# Editing a minibinder against a DUF547 domain-containing protein

The target is a DUF547 domain-containing protein from Alphaproteobacteria.

Target sequence: MGSAALMTLTPPNLEAAPGKSPQAMWDELLGRYVRPDSNGLNRVDYAAWKANAADMRALDAVVAGLAAIKISSLPKANQFATWANLYNAITIQVVLARFPVKSIRDIKPSLLATGPWKEPRVRVEGKQLSLDDIEHGILRKQWRDPRVHYSVNCASIGCPNLGRRGWRAETLDADLDAAARAFINSPRGVRVVGPQKLRVSSIYQWFKVDFGNNEAGILTHLRRYAAPTLLAQMTNARIMGDDYDWSINATSGS

Starting binder: MIVTVNTEGFTEESLMLYLRKILIRELKKLFGKNFYGPYTLKVDKDEETKTVTLEIIPYDYDN

A model of the two together, with the target as the first chain:
Amino acid sequence: MGSAALMTLTPPNLEAAPGKSPQAMWDELLGRYVRPDSNGLNRVDYAAWKANAADMRALDAVVAGLAAIKISSLPKANQFATWANLYNAITIQVVLARFPVKSIRDIKPSLLATGPWKEPRVRVEGKQLSLDDIEHGILRKQWRDPRVHYSVNCASIGCPNLGRRGWRAETLDADLDAAARAFINSPRGVRVVGPQKLRVSSIYQWFKVDFGNNEAGILTHLRRYAAPTLLAQMTNARIMGDDYDWSINATSGS
Amino acid sequence: MIVTVNTEGFTEESLMLYLRKILIRELKKLFGKNFYGPYTLKVDKDEETKTVTLEIIPYDYDN
């Protein structure tokens, strides 16, 4: 009796196979719930994810598995990928716990919170960490690479995409460049509002120090990734302002 | 940035709403109208002096 019931641990329940790595589980969840939309925007089917108890548990297992890694002992590319994957997985956990919400900023643990980023969320190598600790205290500090901003997703339409696969060390450099190109060449990253006049994502203003700390530095970064049509509008450009859409990056049925 | 508020005359709820108003105002000065940016918030309540102090500390990786 039990043998027949036991052999029906089925793939449709989407539970990870025994021994499946946190990375493999993460890739499967992203492929299942991250949906391409127009203008290069990826959306997340939070409603379907939340409705699937097995996949809710699978996400918890991803976070626990990534957090259990001795990240400091890994090669640098592996450390980056692990931290970025952990950030993104925790962000989805936070959203799913409160979904439906109109914005991640509405997920406030107290009146003095402006969002969920300062609350301790995970323990890694004995240290209790918030999302801000991971992004600003680790990723931005240790790599000093502006492409960090394309690796983390804050669950907002305005944000650089969450991918359909997790970050991985073997292709990290190329994948970060691809993410930068995708964002910069989308209306969320850069919009042309007149000849040589741009409006940019607010991420370039908020994190200006990471992009050369002035307009010239930001433009240099943008030109590196701009496709030919956009690049033609950047040879003498001015940045006229910045925008960011905080609306939740959910699929429309969410 | 450091702001100290005397708590006398406030309920807990009215104090928190007032502190939130101050916090948002100061974050807008630091980071613009979206009041988003990399910072740490320290909140210190001193029951002896009946004060609450808010300290906004920008994340700075040039230590």

All structures and binding outcomes here are computer predictions, not measurements.

## The binder's helix and the loop after it

Trial 1 applies L19→Q, and contact with the target is predicted to weaken sharply. L19, in the binder's helix, only grazes target L112, yet the variant has no reliable bound pose. The leucine may matter more for the binder's own hydrophobic packing, which a polar amide would disturb.

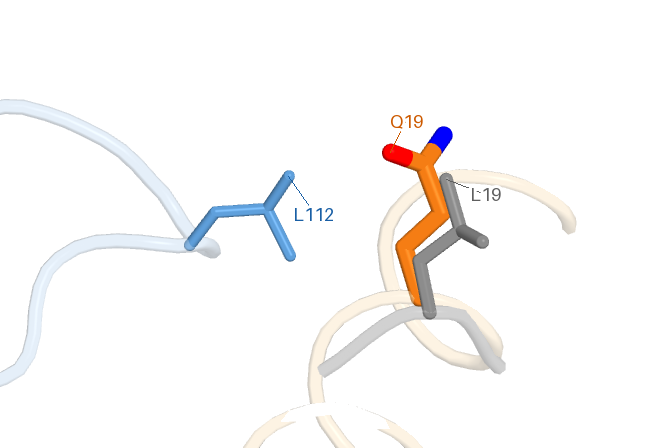
L19→Q laid onto the baseline pose beside target L112, with the old side chain gray, the new one orange and the target blue. Dashes in these pictures mark polar contacts in a single prediction; the discussion ignores those that don't recur across predictions.

In trial 2, the predicted grip of the N34→V variant loosens. Loop residue N34 rests against target W206 and makes a backbone hydrogen bond to target R105. The variant cannot be placed with confidence; perhaps a branched, nonpolar valine suits this loop's shape poorly.

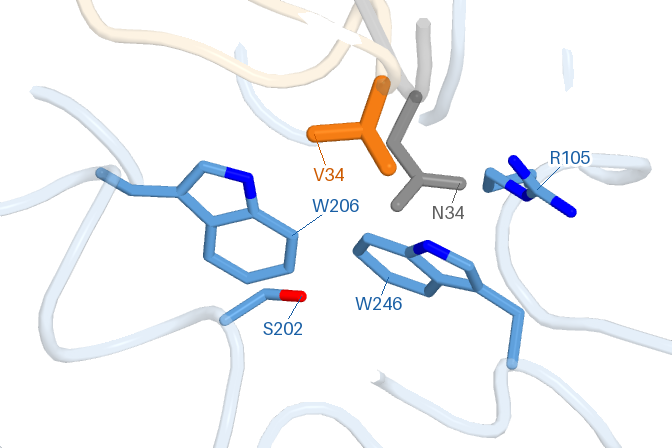
N34→V with target R105, S202, W206 and W246.

Trial 3 combines R20→Q, F31→W and Y36→Q, and predicted affinity declines from the baseline. In the helix, R20 hydrogen-bonds to the backbone of target L111 and A113, while F31 brushes target W206. Loop residue Y36 nestles among target W117, W206, F207 and W246. Losing that ring is a plausible cause, but with no dependable pose and simultaneous edits, the blame cannot be assigned.

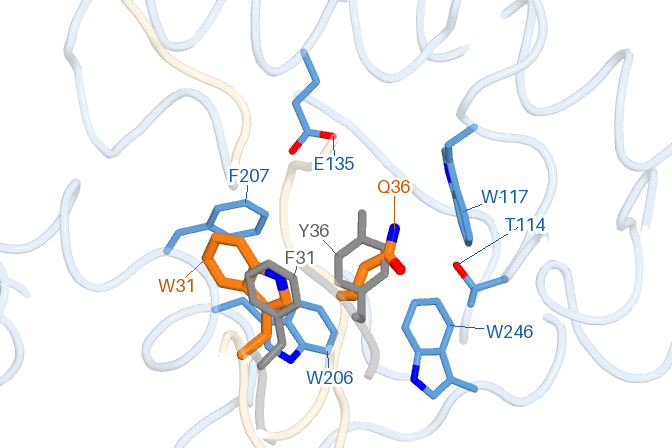
Y36→Q and F31→W with target W117, W206, F207 and W246.

## The C-terminal tail

With Y59→N, Y61→R and N63→M in trial 4, the binder's modelled hold is essentially unchanged. Position 59 gives up packing against target H136, and position 63 loses a faint contact with target K141. R61 keeps the backbone hydrogen bond to target R144 and forms a salt bridge with target D210, but also brings its positive charge close to R144. Gains and losses may cancel, and the starting design remains the baseline.

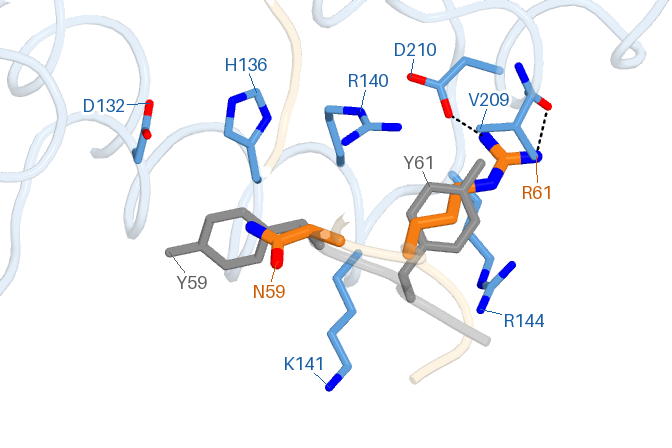
Y61→R and Y59→N with target H136, R140, R144 and D210.

## Around target T114 and the aromatic cluster

Trial 5 makes F35→A, and all told, the variant is predicted to bind more strongly. F35 lies against target R105 and T114, whereas alanine makes no lasting contact. Elsewhere, binder N34 gains a hydrogen bond to target W246, and binder Y36 loses its packing against target F207. Removing the bulky ring may let the loop settle more comfortably. F35→A joins the baseline.

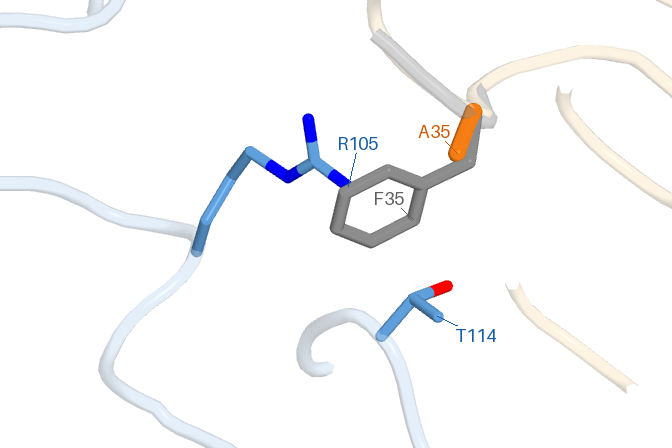
F35→A with target R105 and T114.

When I24→H is applied in trial 6, contact with the target is expected to weaken greatly. Helix residue I24 only skims target T114, so its direct contact hardly explains why the variant lacks a convincing pose. A polar ring probably disrupts packing that holds the helix against the rest of the binder.

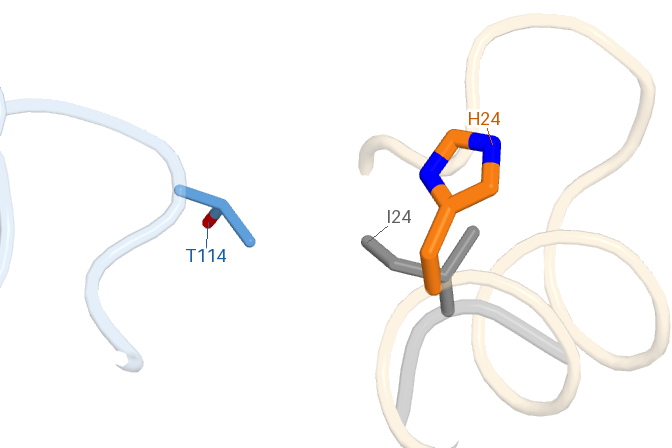
I24→H with target T114.

In trial 7, the computed grip of the Y36→L variant loosens drastically. The baseline tyrosine sits against target W117, W206 and W246, and no trustworthy pose emerges with leucine. This isolated edit suggests that hydrophobicity alone is insufficient here: the tryptophans seem to need tyrosine's reach or its flat aromatic face.

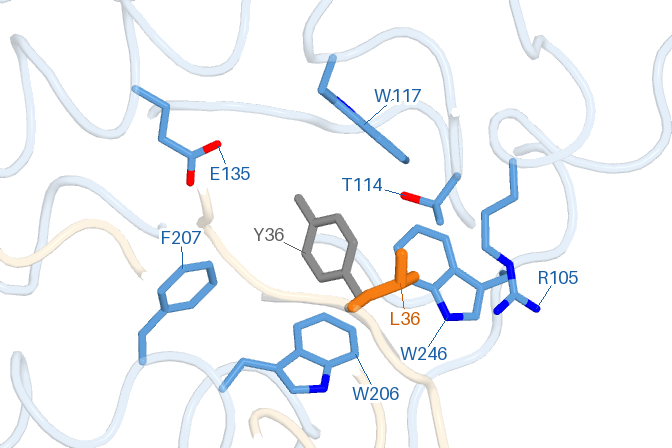
Y36→L with target W117, W206, F207 and W246.

## The tail beside target H136 and R144

Trial 8 makes Y59→L, and predicted affinity shows no real departure from the baseline. Leucine leans on target H136 just as tyrosine does, so this contact apparently needs no aromatic ring. The edit is not kept.

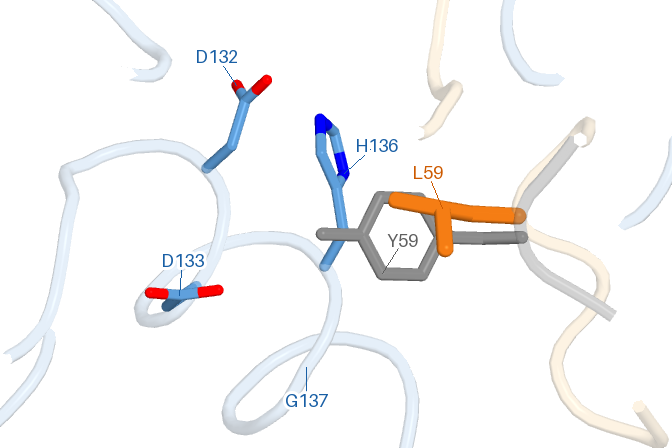
Y59→L with target D132, D133, H136 and G137.

With Y59→Q in trial 9, the predicted hold is about the same. Glutamine trades the packing against target H136 for glancing contacts with target H136 and R140. That packing therefore seems to contribute little, and the baseline stands.

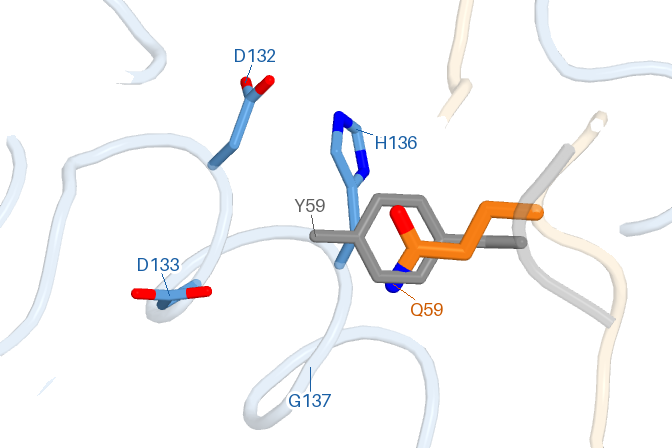
Y59→Q with target D132, D133, H136 and G137.

Trial 10 makes D62→N, and the variant is expected to bind much like the baseline. D62 forms a salt bridge with target R144 in the starting design, but in the current baseline it only grazes that residue. Asparagine likewise brushes target R144 and V209, so there is probably little charge pairing left to lose. D62 stays.

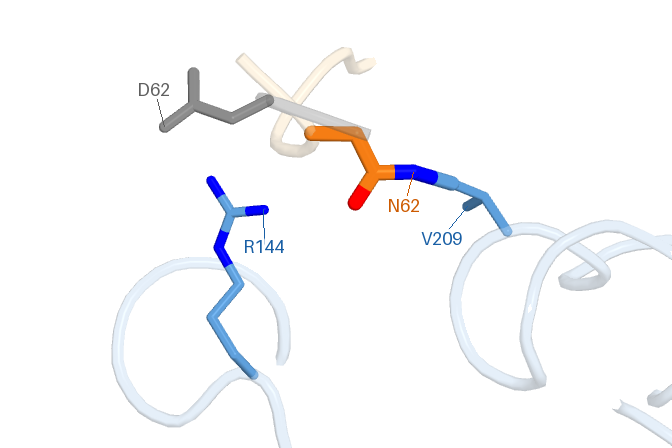
D62→N with target R144 and V209.

## The helix and the binder's loops

Trial 11 applies L27→H, and modelled contact with the target weakens severely. Helix residue L27 makes only marginal contact with target T114, and the variant has no well-defined pose. As at binder positions 19 and 24, a polar replacement seems to damage the support behind the interface.

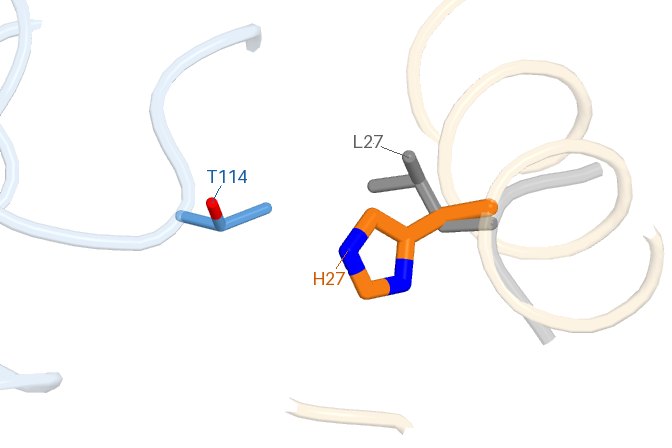
L27→H laid onto the baseline pose beside target T114.

In trial 12, the predicted grip of the variant carrying E8→S, A35→P and Y59→D loosens. Of these loop residues, only Y59 has a steady partner, target H136, and the variant's placement is too uncertain to read new contacts. Proline could strain its loop, or aspartate could be repelled by target D132 and D133, but neither effect is isolated.

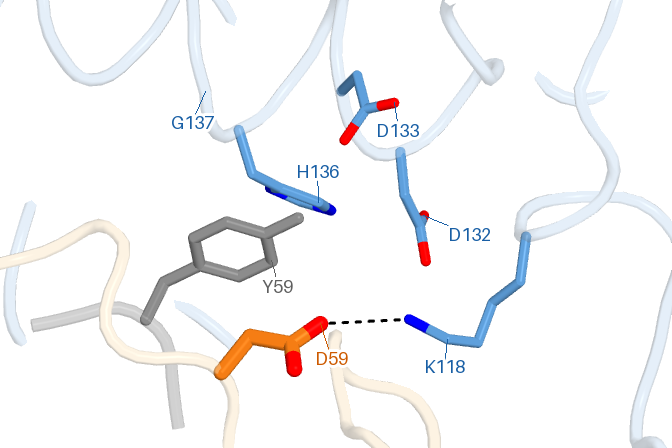
Y59→D with target D132, D133, H136 and G137.

Trial 13 combines L27→I, Y36→Q and N63→Q, and computed affinity falls below the baseline. L27 scarcely reaches target T114 and N63 has no steady partner, while Y36 engages the target's tryptophans. No reliable pose results. Trial 7 makes the lost tyrosine the leading suspect, although the other edits may contribute.

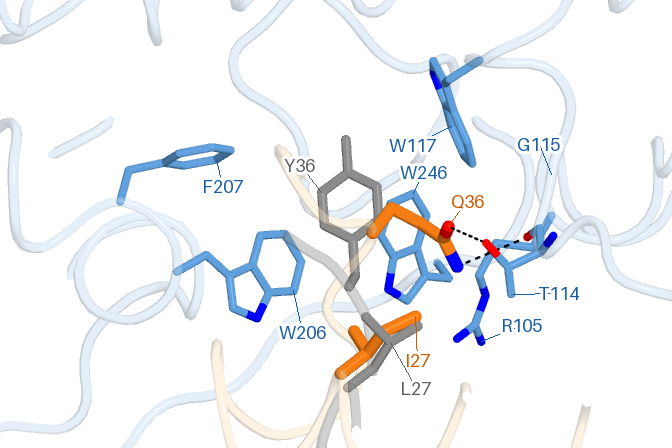
Y36→Q and L27→I with target T114, W117, W206 and W246.

With N34→D in trial 14, the binder's predicted hold tightens. Aspartate keeps the backbone hydrogen bond to target R105 and the packing against target W206, but drops the hydrogen bond to target W246. Binder K33 loses both an unfavorable approach to target R199 and a salt bridge with target D243, and binder Y61 stops packing against target K141.

These contacts do not clearly explain the gain. Aspartate preserves asparagine's shape, and its negative charge may complement target R105. N34→D joins F35→A in the baseline.

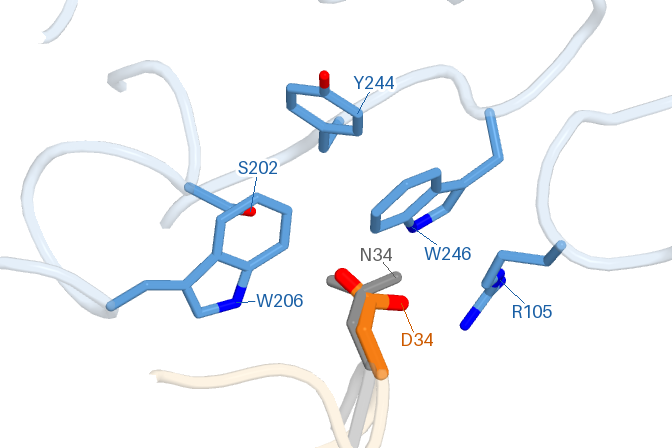
N34→D with target R105, S202, W206 and W246.

## Target R140, K141 and W206

Trial 15 makes Y61→W, and overall the variant is predicted to bind about as well as the baseline. By now Y61 only brushes target R144 and V209. The larger indole lies against target R140, K141 and R144, and binder D62 regains its salt bridge with target R144. Extra contacts need not mean better predicted binding, and the edit is set aside.

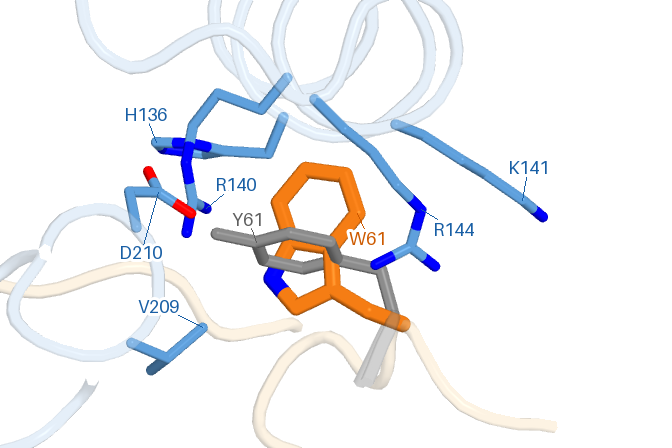
Y61→W with target R140, K141, R144 and V209.

When F31→Y, Y59→D and Y61→W are applied in trial 16, contact with the target is expected to strengthen. Y31 packs against target W206, which phenylalanine only grazes. D59 exchanges packing against target H136 for a salt bridge with target R140. W61 now rests on target H136 and G137 and makes a backbone hydrogen bond to target K141.

Elsewhere, binder E13 and L41 gain packing against target L111 and L112 respectively, binder Y36 adds a backbone hydrogen bond to target W206, and binder M16 loses its packing against target L112.

Y61→W alone is neutral, and Y59→D belongs to a losing combination in trial 12, so context seems to matter. The small aspartate may free H136 for the tryptophan, but F31→Y is never tested alone and could also account for the gain. All three edits enter the baseline.

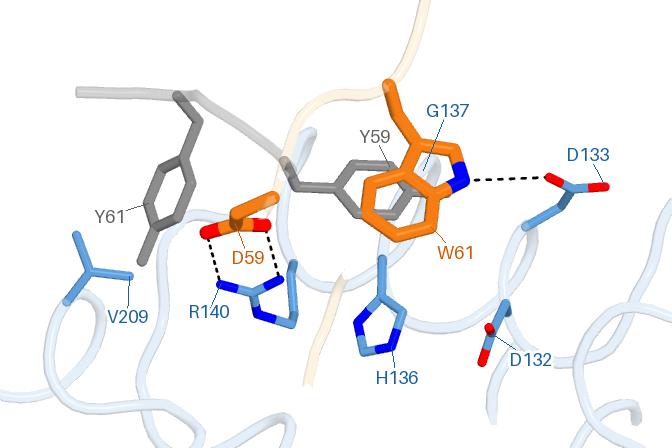
Y61→W and Y59→D with target H136, G137 and R140, the old binder laid onto the new pose.

## The strand beside target L112

In trial 17, the predicted grip of the L41→P variant loosens dramatically. L41, in the binder's second strand, presses against target L112, which proline hardly reaches. Binder E13, D34 and P38 also lose packing against target L111, W206 and H136 respectively. Binder M16 and R20 pick up packing on the target's leucines, and binder K33 pairs with target D243, without making up the loss. Proline lacks a backbone NH and restricts backbone angles, so it probably distorts the strand. L41 stays.

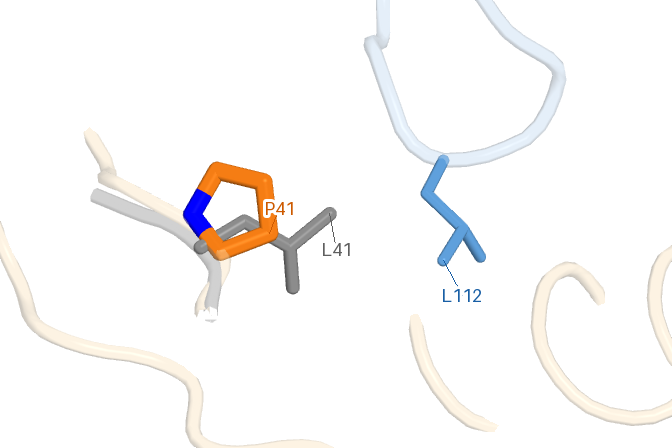
L41→P with target L112, the old binder laid onto the new pose.

## The whole interface

The best design comes from trial 16 and carries F31→Y, N34→D, F35→A, Y59→D and Y61→W. It is predicted to bind far better than the starting design, with a confidently modelled interface.

Final binder: MIVTVNTEGFTEESLMLYLRKILIRELKKLYGKDAYGPYTLKVDKDEETKTVTLEIIPDDWDN

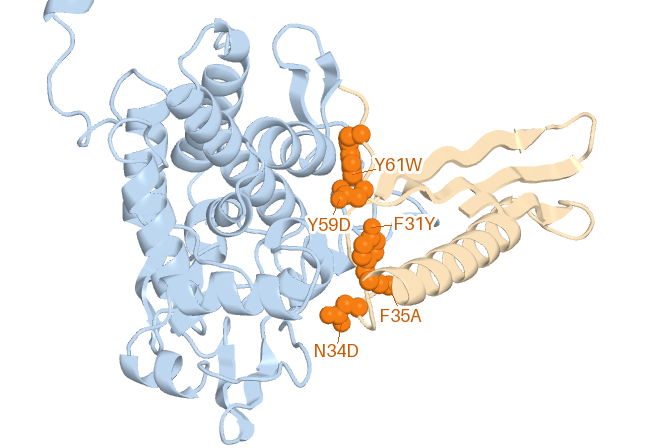
The final complex, with the target pale blue, the binder pale orange and the side chains that differ from the start as orange spheres.

The predictions favor a tyrosine at binder position 36, set among target W117, W206, F207 and W246. Beside it they prefer aspartate at 34 and a small alanine at 35. In the best design, binder Y31 also meets target W206, and binder P38 lies against target H136 and F207.

Target L111 and L112 are covered by binder E13, M16, L17, L23 and L41, mostly nonpolar side chains. Binder R20 hydrogen-bonds to the backbone of that target loop, and binder Y39 to target T114 and K118. Of these binder residues, only L41 is tested alone.

The tail is more tolerant. The favored combination puts an acid at 59 against target R140 and a large aromatic at 61 over target H136 and G137, though neither is shown to help alone.

The predictions argue against replacing Y36, or putting valine at 34 or proline at 41. They also favor keeping binder L19, I24 and L27 hydrophobic, even though these residues hardly touch the target.